# Shaping a minibinder for a CAP domain-containing protein

The target, a CAP domain-containing protein from Hankyongella ginsenosidimutans: MGALSEDPALTEAANQQAREMALQGQLTHVDDKGGTFVERAIGAQYSGQPRAENLAWQQKSATHAATAWLNSPAHQHNILLPDVDDAGFGYACNPETGRFWVLVLGRRGQALLGPLISATPYRTDLAADKEIKAAQIVRVRRRQGPRPGRAGRPE

The starting minibinder, 92 residues long: MSIDDLLSLILASGLNDDESEKELKKTYEKSLSREEQREMDKEAKKLVKNGDYEKLADKFMDEDDDDYEVTVIKKGDSATILFDNGFAIYLP

A model of the two together, with the target as the first chain:
């Protein structure tokens, strides 16, 4: 018996981000509210701990998206996380921007109900800002030559 | 997640292709062992704690990738890491 369950809140979070990417026409983990998969899952009433998100763009089927993820070490790592119990799989298609696939993974059990973090400067609670001291954005740039090969795109 | 779990999840979508299912199973058979997965997770947590984000990116980005952006959102001992290649993980 597999331990994994489809979770409606994670599925809603996954579908929200798939639709967001289809509207924008780009691969992104951040929605129009500055939220990540953590905020979307909790906002959709997921009761466990959101753990991971995989995104894919342009694959013509769910199995192609999953295969692309397994061919990418980082995305594969997420799929193989040992403490994941719940998942949501989302999809959106826009004829102008293509197909977007989202997998959101969670650990069942009581979530830590601490403050949520936004990836943007949008503030909803000034008192909570004192607890978000170490939020930072780091750009890492490597010059290996031009190669498209991301799991979120066709192999 | 086992291959059966992965297939059950994505097959429920109704958006699958029978021909590609064989390729998915073959690709899964080549995936990391549980021990390799555990070590990779352990190292990721250490690299985030030490602020060594260049090494973190080296561990998770494909060799073929050119430019990318990593966003690290820390809160206390936990962190959310976003890669612009569609990989994101919460490290408690």
């Amino acid at each position: 018996m597999g331990a994994l369950s489809e979770d409606p809140a994670l599925t809603e979070a996954a579908n929200q981000q798939a639709r967001e990417m289809a509207l924008q026409g780009q691969l992104t983990h951040v929605d129009d509210k500055g939220g990540t998969f953590v905020e979307r899952a909790i906002g959709a009433q997921y009761s466990g701990q959101p753990r991971a998100e995989n995104l894919a763009w342009q694959q013509k089927s769910a199995t192609h998206a999953a295969t692309a993820w397994l061919n990418s070490p980082a995305h594969q790592h997420n799929i193989l996380l040992p403490d994941v119990d719940d998942a949501g799989f989302g999809y959106a298609c826009n004829p102008e921007t293509g197909r977007f696939w989202v997998l959101v993974l969670g650990r069942r059990g009581q979530a830590l109900l601490g403050p949520l973090i936004s990836a943007t400067p949008y503030r909803t609670d000034l008192a909570a800002d004192k607890e978000i001291k170490a939020a930072q954005i780091v750009r890492v740039r490597r010059r290996q030559g031009p190669r498209p090969g991301r799991a979120g795109r066709p192999e | 997640m086992s291959i059966d779990d992965l297939l059950s999840l994505i097959l429920a979508s109704g958006l699958n292709d029978d021909e590609s299912e064989k390729e998915l199973k073959k690709t899964y058979e080549k995936s990391l062992s549980r021990e390799e997965q555990r070590e990779m997770d352990k190292e990721a947590k250490k690299l985030v704690k030490n602020g060594d984000y260049e090494k973190l990116a080296d561990k998770f980005m494909d060799e073929d990738d050119d430019d990318y952006e990593v966003t690290v959102i820390k809160k206390g001992d936990s962190a959310t890491i976003l890669f612009d290649n569609g990989f994101a993980i919460y490290l408690p």

The target's site includes a largely nonpolar patch around A62, L70 and F89, a more polar centre around H29, H75 and N78, and an arginine-rich strand from Q136 to R142. All structures here, and all gains, losses and ties in affinity, are computed rather than measured.

Each candidate carries binder mutations made on the current lead, initially the starting design, and is compared with that lead.

## The arginine-rich strand and the centre

Problem: What does D to E at position 66 do?

Solution: Predicted affinity holds steady, and the lead stays. Either acid in this loop only grazes target R142 and R143, so the extra length seems to offer little.

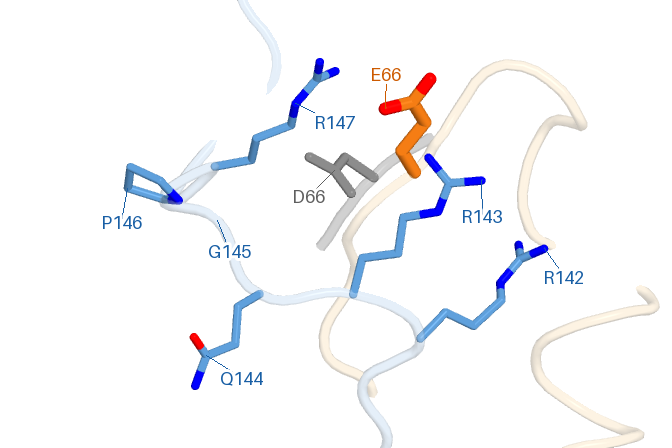
D to E at position 66, with the old side chain gray, the new one orange and target residues R142 to R147 blue. The close-ups each come from a single predicted structure, whose polar contacts are dashed; some don't hold up in repeat predictions, and the text doesn't count them.

Problem: What follows from V to I at position 70 with F to L at position 87?

Solution: Predicted affinity is about the same, and neither is kept. Binder position 70 shifts its strand's backbone hydrogen bond from target V138 to V140. Binder L87 still rests against target A74, H75 and N78, but loses a backbone hydrogen bond to H75.

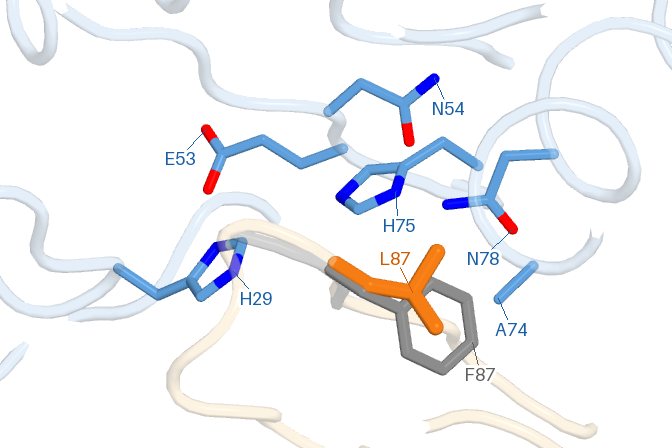
F to L at position 87, with target H29, A74, H75 and N78.

Problem: How about F to K at position 60 with D to Q at position 84?

Solution: Predicted affinity falls sharply, and both are discarded. The binder's helical F60 lies against target A74 and H77, whereas lysine scarcely reaches A74. Loop position 84 only brushes target L27 either way. Lost aromatic packing is a plausible cause, though neither mutation is tested alone.

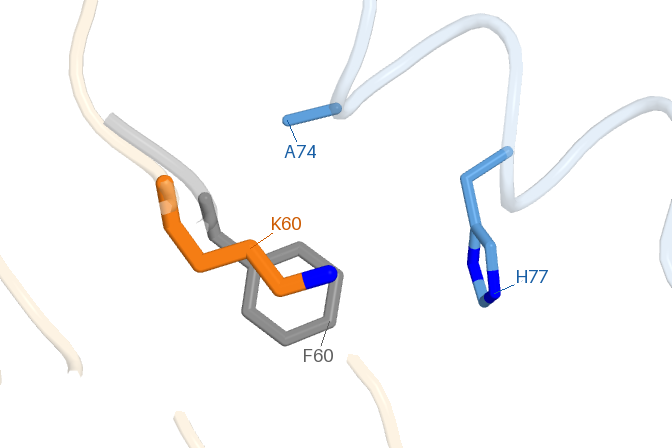
F to K at position 60, beside target A74 and H77.

Problem: What comes of T to K at position 80?

Solution: The lead stays, with predicted affinity essentially unchanged. Threonine on this strand hardly meets the target, while lysine hydrogen-bonds to target T36 and forms salt bridges with E39 and E131. Desolvating and ordering a flexible lysine may cancel the benefit.

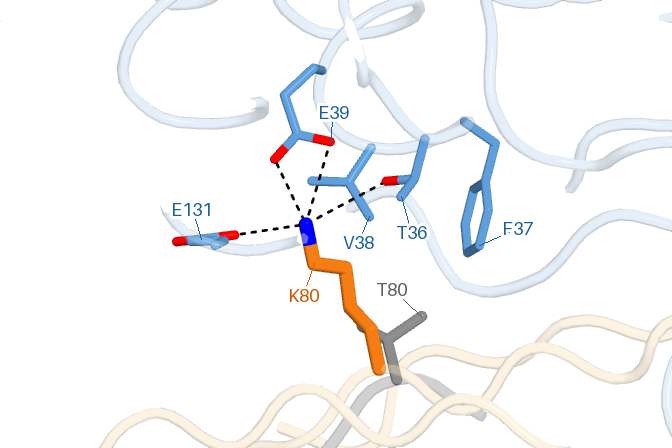
T to K at position 80, with target T36, V38, E39 and E131.

Problem: What does F to L at position 87 do alone?

Solution: Predicted affinity falls, so the lead stands. The backbone hydrogen bond to target H75 again disappears, and binder F60 leaves target H77. The earlier tie suggests that isoleucine at position 70 offsets this mutation's cost.

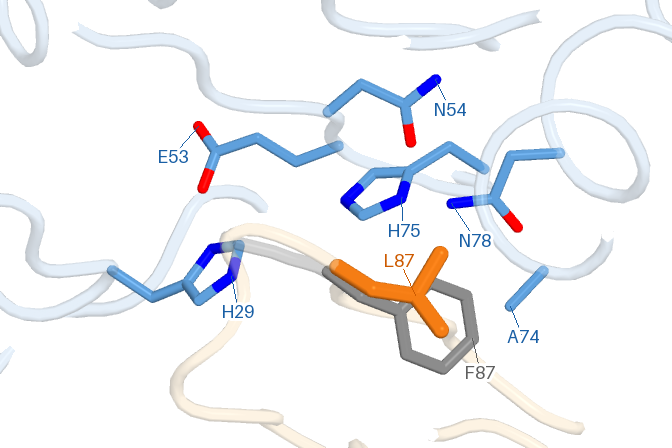
F to L at position 87, among target H29, A74, H75 and N78.

## The nonpolar patch and neighbouring surfaces

Problem: What happens with L to V at position 24 and T to S at position 71?

Solution: Predicted affinity barely moves, and neither is adopted. The binder's helical L24 touches target A66, T67 and L70, while the shorter valine touches T63 and A66. Strand position 71 remains at the fringe, near target V138.

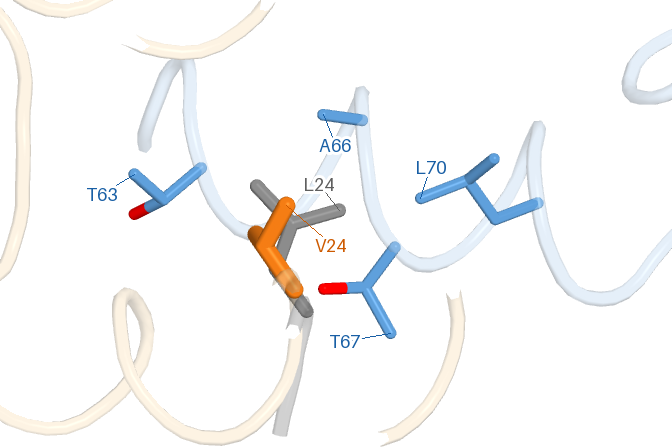
L to V at position 24, with target T63, A66, T67 and L70.

Problem: What is the effect of D to E at position 67?

Solution: Predicted affinity is level, leaving the lead in place. The longer loop residue keeps its salt bridge to target R141 and adds one to R139. Competition from water may limit the value of such pairs.

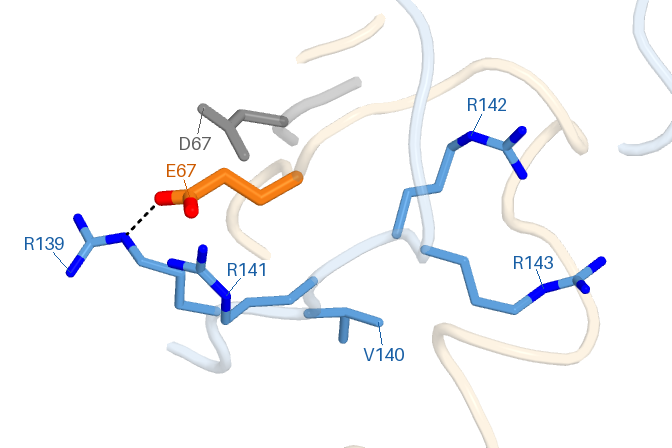
D to E at position 67, beside target R139 to R143.

## The histidine-lined centre and its flanks

Problem: How does F to S at position 87 fare?

Solution: Predicted affinity rises, and this candidate becomes the current lead. Serine preserves the strand's backbone hydrogen bonds to target H29 and H75, and its hydroxyl adds bonds to N78 and the backbone of A74. A small polar group appears to satisfy partners that phenylalanine and leucine side chains can only lean against.

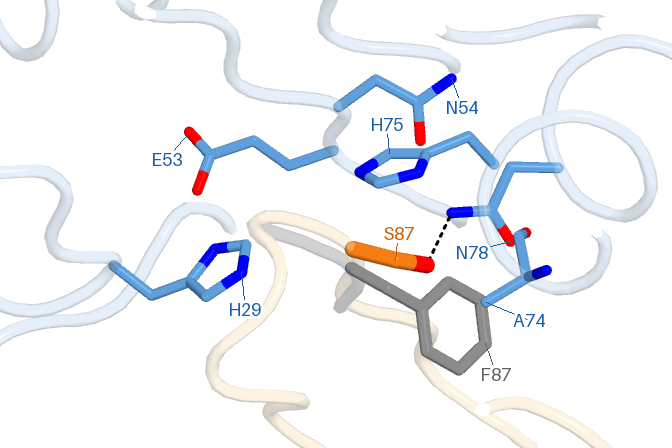
F to S at position 87, with target H29, A74, H75 and N78.

Problem: What does F to A at position 83 do?

Solution: Predicted affinity falls, so phenylalanine stays. This strand residue keeps its backbone hydrogen bond to target H29, but binder S87 loses its bond to target A74, and binder F60 parts from target H77. The ring may help position its neighbours.

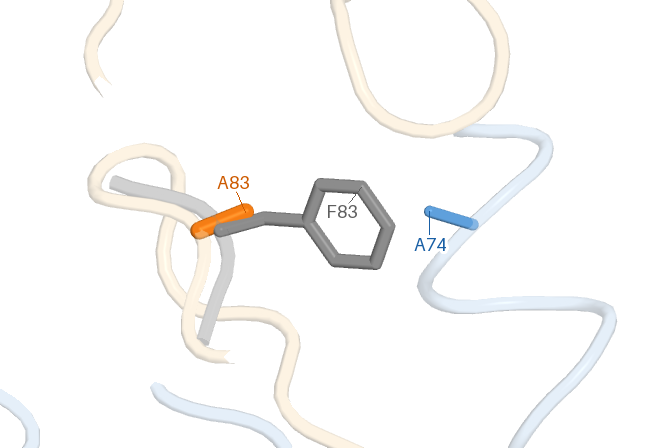
F to A at position 83, near target A74.

Problem: What about I to L at position 10 with V to F at position 72?

Solution: Predicted affinity rises, and both enter the lead. In the first helix, leucine adds target A66 to contacts with A62, T63 and F89. On the strand, valine only skims target Q136, whereas phenylalanine covers V138 and V140 and pairs its backbone with V138. Either mutation may improve the nonpolar fit.

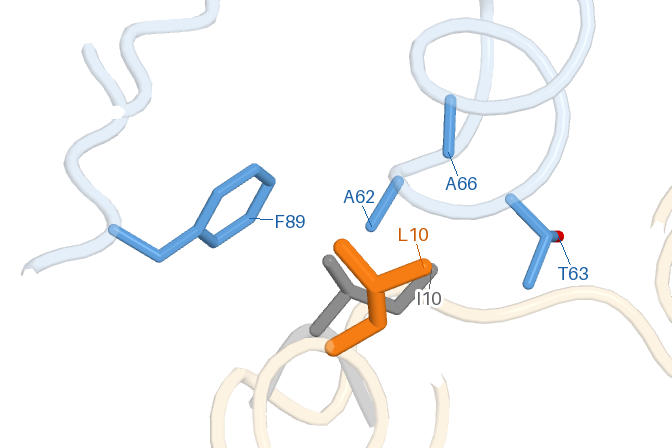
I to L at position 10, with target A62, T63, A66 and F89.

Problem: What follows from T to I at position 27 with S to F at position 87?

Solution: Predicted affinity falls steeply, and both are dropped. The binder's helical I27 keeps touching target L70 and adds N71, while binder F87 gives up serine's hydrogen bonds to target A74 and N78. That fits the earlier preference for serine, although position 27 may contribute.

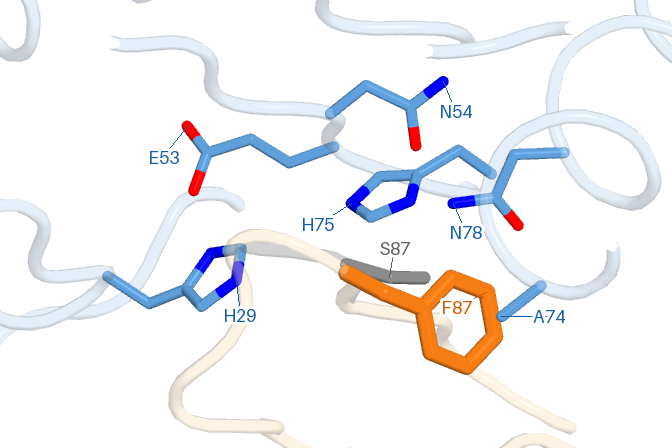
S to F at position 87, with target H29, A74, H75 and N78.

Problem: What comes of D to L at position 67 with A to Q at position 88?

Solution: The candidate ties in predicted affinity and is set aside. Binder L67 gains a backbone hydrogen bond to target R142. Binder Q88 retains alanine's strand pairing with target E53 and adds a hydrogen bond to H29. Lost contacts between a binder helix and target H77 may balance these gains.

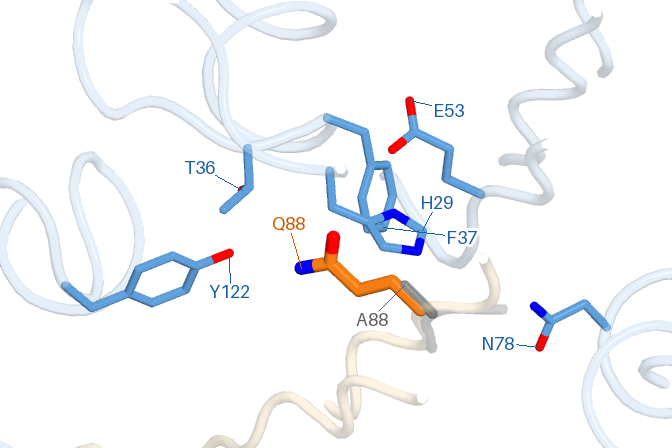
A to Q at position 88, with target H29, F37, E53 and N78.

## The helical face and the interface edges

Problem: How do L to V at position 9 and E to V at position 69 fare?

Solution: Predicted affinity falls, and neither is kept. Helix position 9 loses target E6 and F89, keeps A87 and picks up L4. Strand position 69 moves into closer contact with target R139. Valine may be too short to reach target F89, but the two effects are not separated.

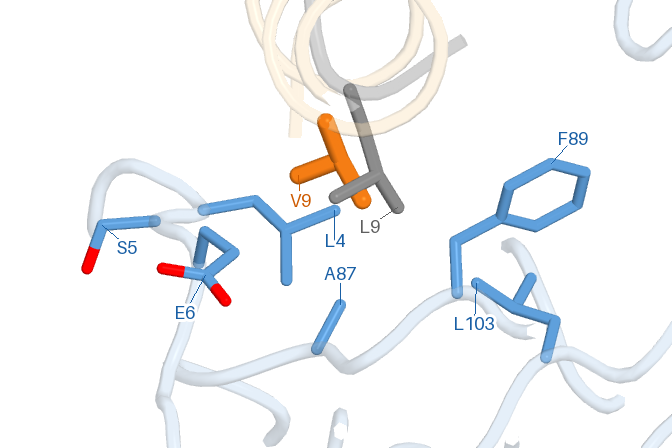
L to V at position 9, with target L4, E6, A87 and F89.

Problem: What does D to E at position 67 do in the current lead?

Solution: Again predicted affinity is unchanged, and aspartate stays. Glancing contacts with target R142 and Q144 give way to packing against R143, without a salt bridge.

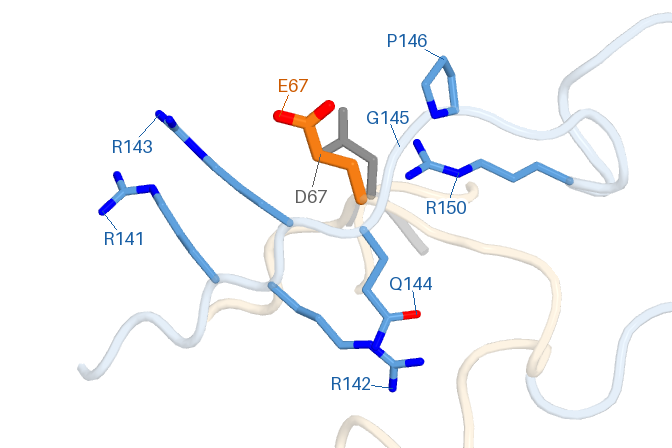
D to E at position 67, with target R142, R143 and Q144.

Problem: What happens with E to Q at position 23 and F to I at position 83?

Solution: Predicted affinity falls, so the lead holds. Helix position 23 hardly meets target T67 in either form. Binder I83 keeps the backbone hydrogen bond to target H29 but loses the ring's contact with A74. Together with the alanine result, this suggests a preference for phenylalanine.

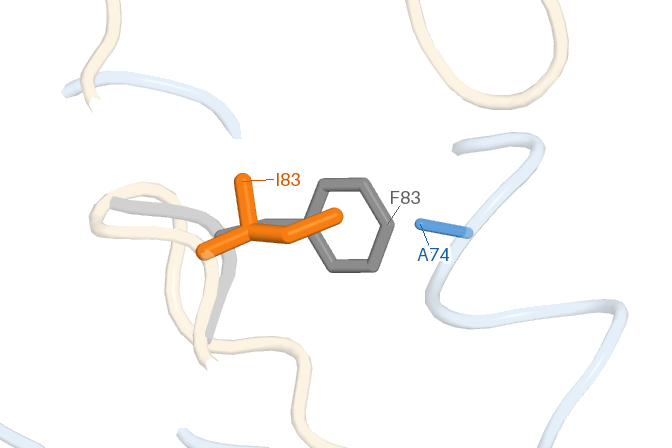
F to I at position 83, near target A74.

Problem: What about N to F at position 16 with Q to V at position 37?

Solution: Predicted affinity rises, and both are carried forward. Loop position 16 largely withdraws from target T63. Helix position 37 loses its hydrogen bonds to target H77 but still nestles against H77, L80 and L81, and binder D41 gains a salt bridge to target R51. Valine may suit those leucines, though the contacts do not settle which mutation helps.

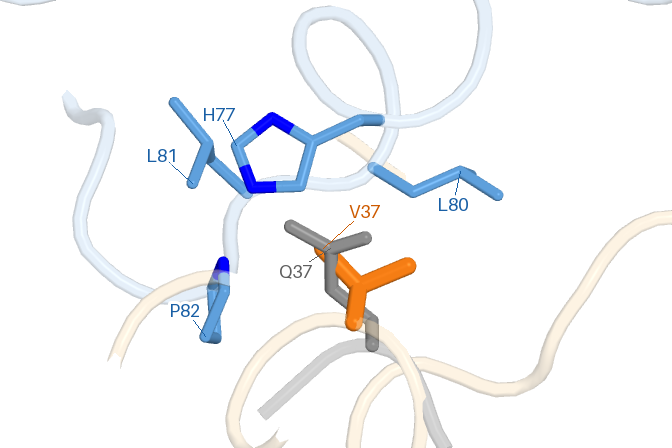
Q to V at position 37, with target H77, L80, L81 and P82.

Problem: What follows from S to Y at position 20 with Y to W at position 53?

Solution: Predicted affinity falls, and both helix mutations are discarded. Position 20 still touches target T63 and H64, while position 53 extends from target V138 to V140. Binder D41, I89 and Y90 each lose some of their earlier packing, so the added bulk may shift the fit, but the cause is unclear.

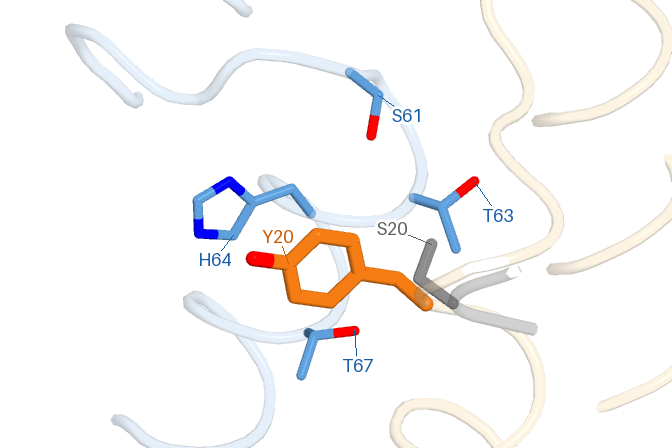
S to Y at position 20, with target S61, T63, H64 and T67.

Problem: What does I to F at position 89 do?

Solution: Predicted affinity stays about level, so isoleucine remains. On this binder strand, the ring adds target A52 and N78 to the contact with H77. Neighbouring binder Y90 loses target F37 and P50, perhaps cancelling the gain.

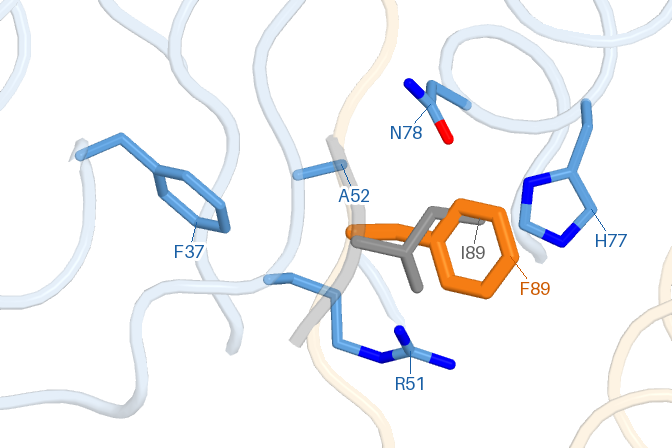
I to F at position 89, with target F37, A52, H77 and N78.

## The whole interface

The best design has far higher predicted affinity than the start and a confidently modelled interface. It carries I to L at position 10, N to F at position 16, Q to V at position 37, V to F at position 72 and F to S at position 87.

Its sequence: MSIDDLLSLLLASGLFDDESEKELKKTYEKSLSREEVREMDKEAKKLVKNGDYEKLADKFMDEDDDDYEVTFIKKGDSATILFDNGSAIYLP

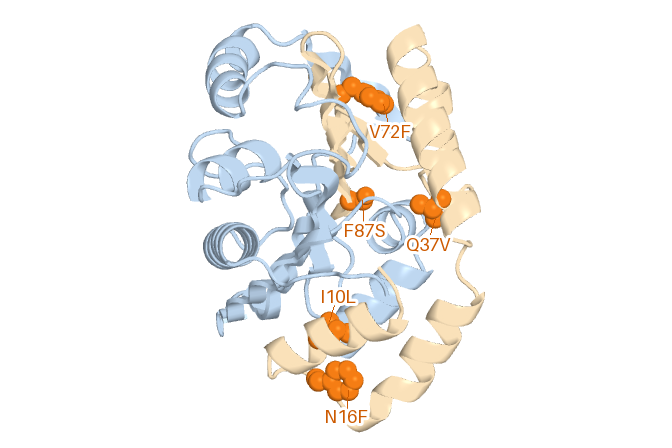
The final complex, with the target pale blue, the binder pale orange and side chains that differ from the start as orange spheres.

At the centre, the predictions favor a small hydrogen-bonding side chain at binder position 87, facing target A74 and N78, within a strand whose positions 86, 88 and 90 pair with the target's backbone. Nearby they favor phenylalanine at position 83 and probably at 60.

On the flanks, they favor nonpolar side chains, though the evidence comes from paired mutations: leucines at positions 9 and 10 against target F89, valine at 37 against target L80 and L81, and phenylalanine at 72 over target V138 and V140.

Extra salt bridges from positions 67 and 80 bring no clear predicted gain. The predictions argue against bulky nonpolar residues at 87 and removing the ring at 83, and more tentatively against lysine at 60, shortening 9, or enlarging 20 and 53 together.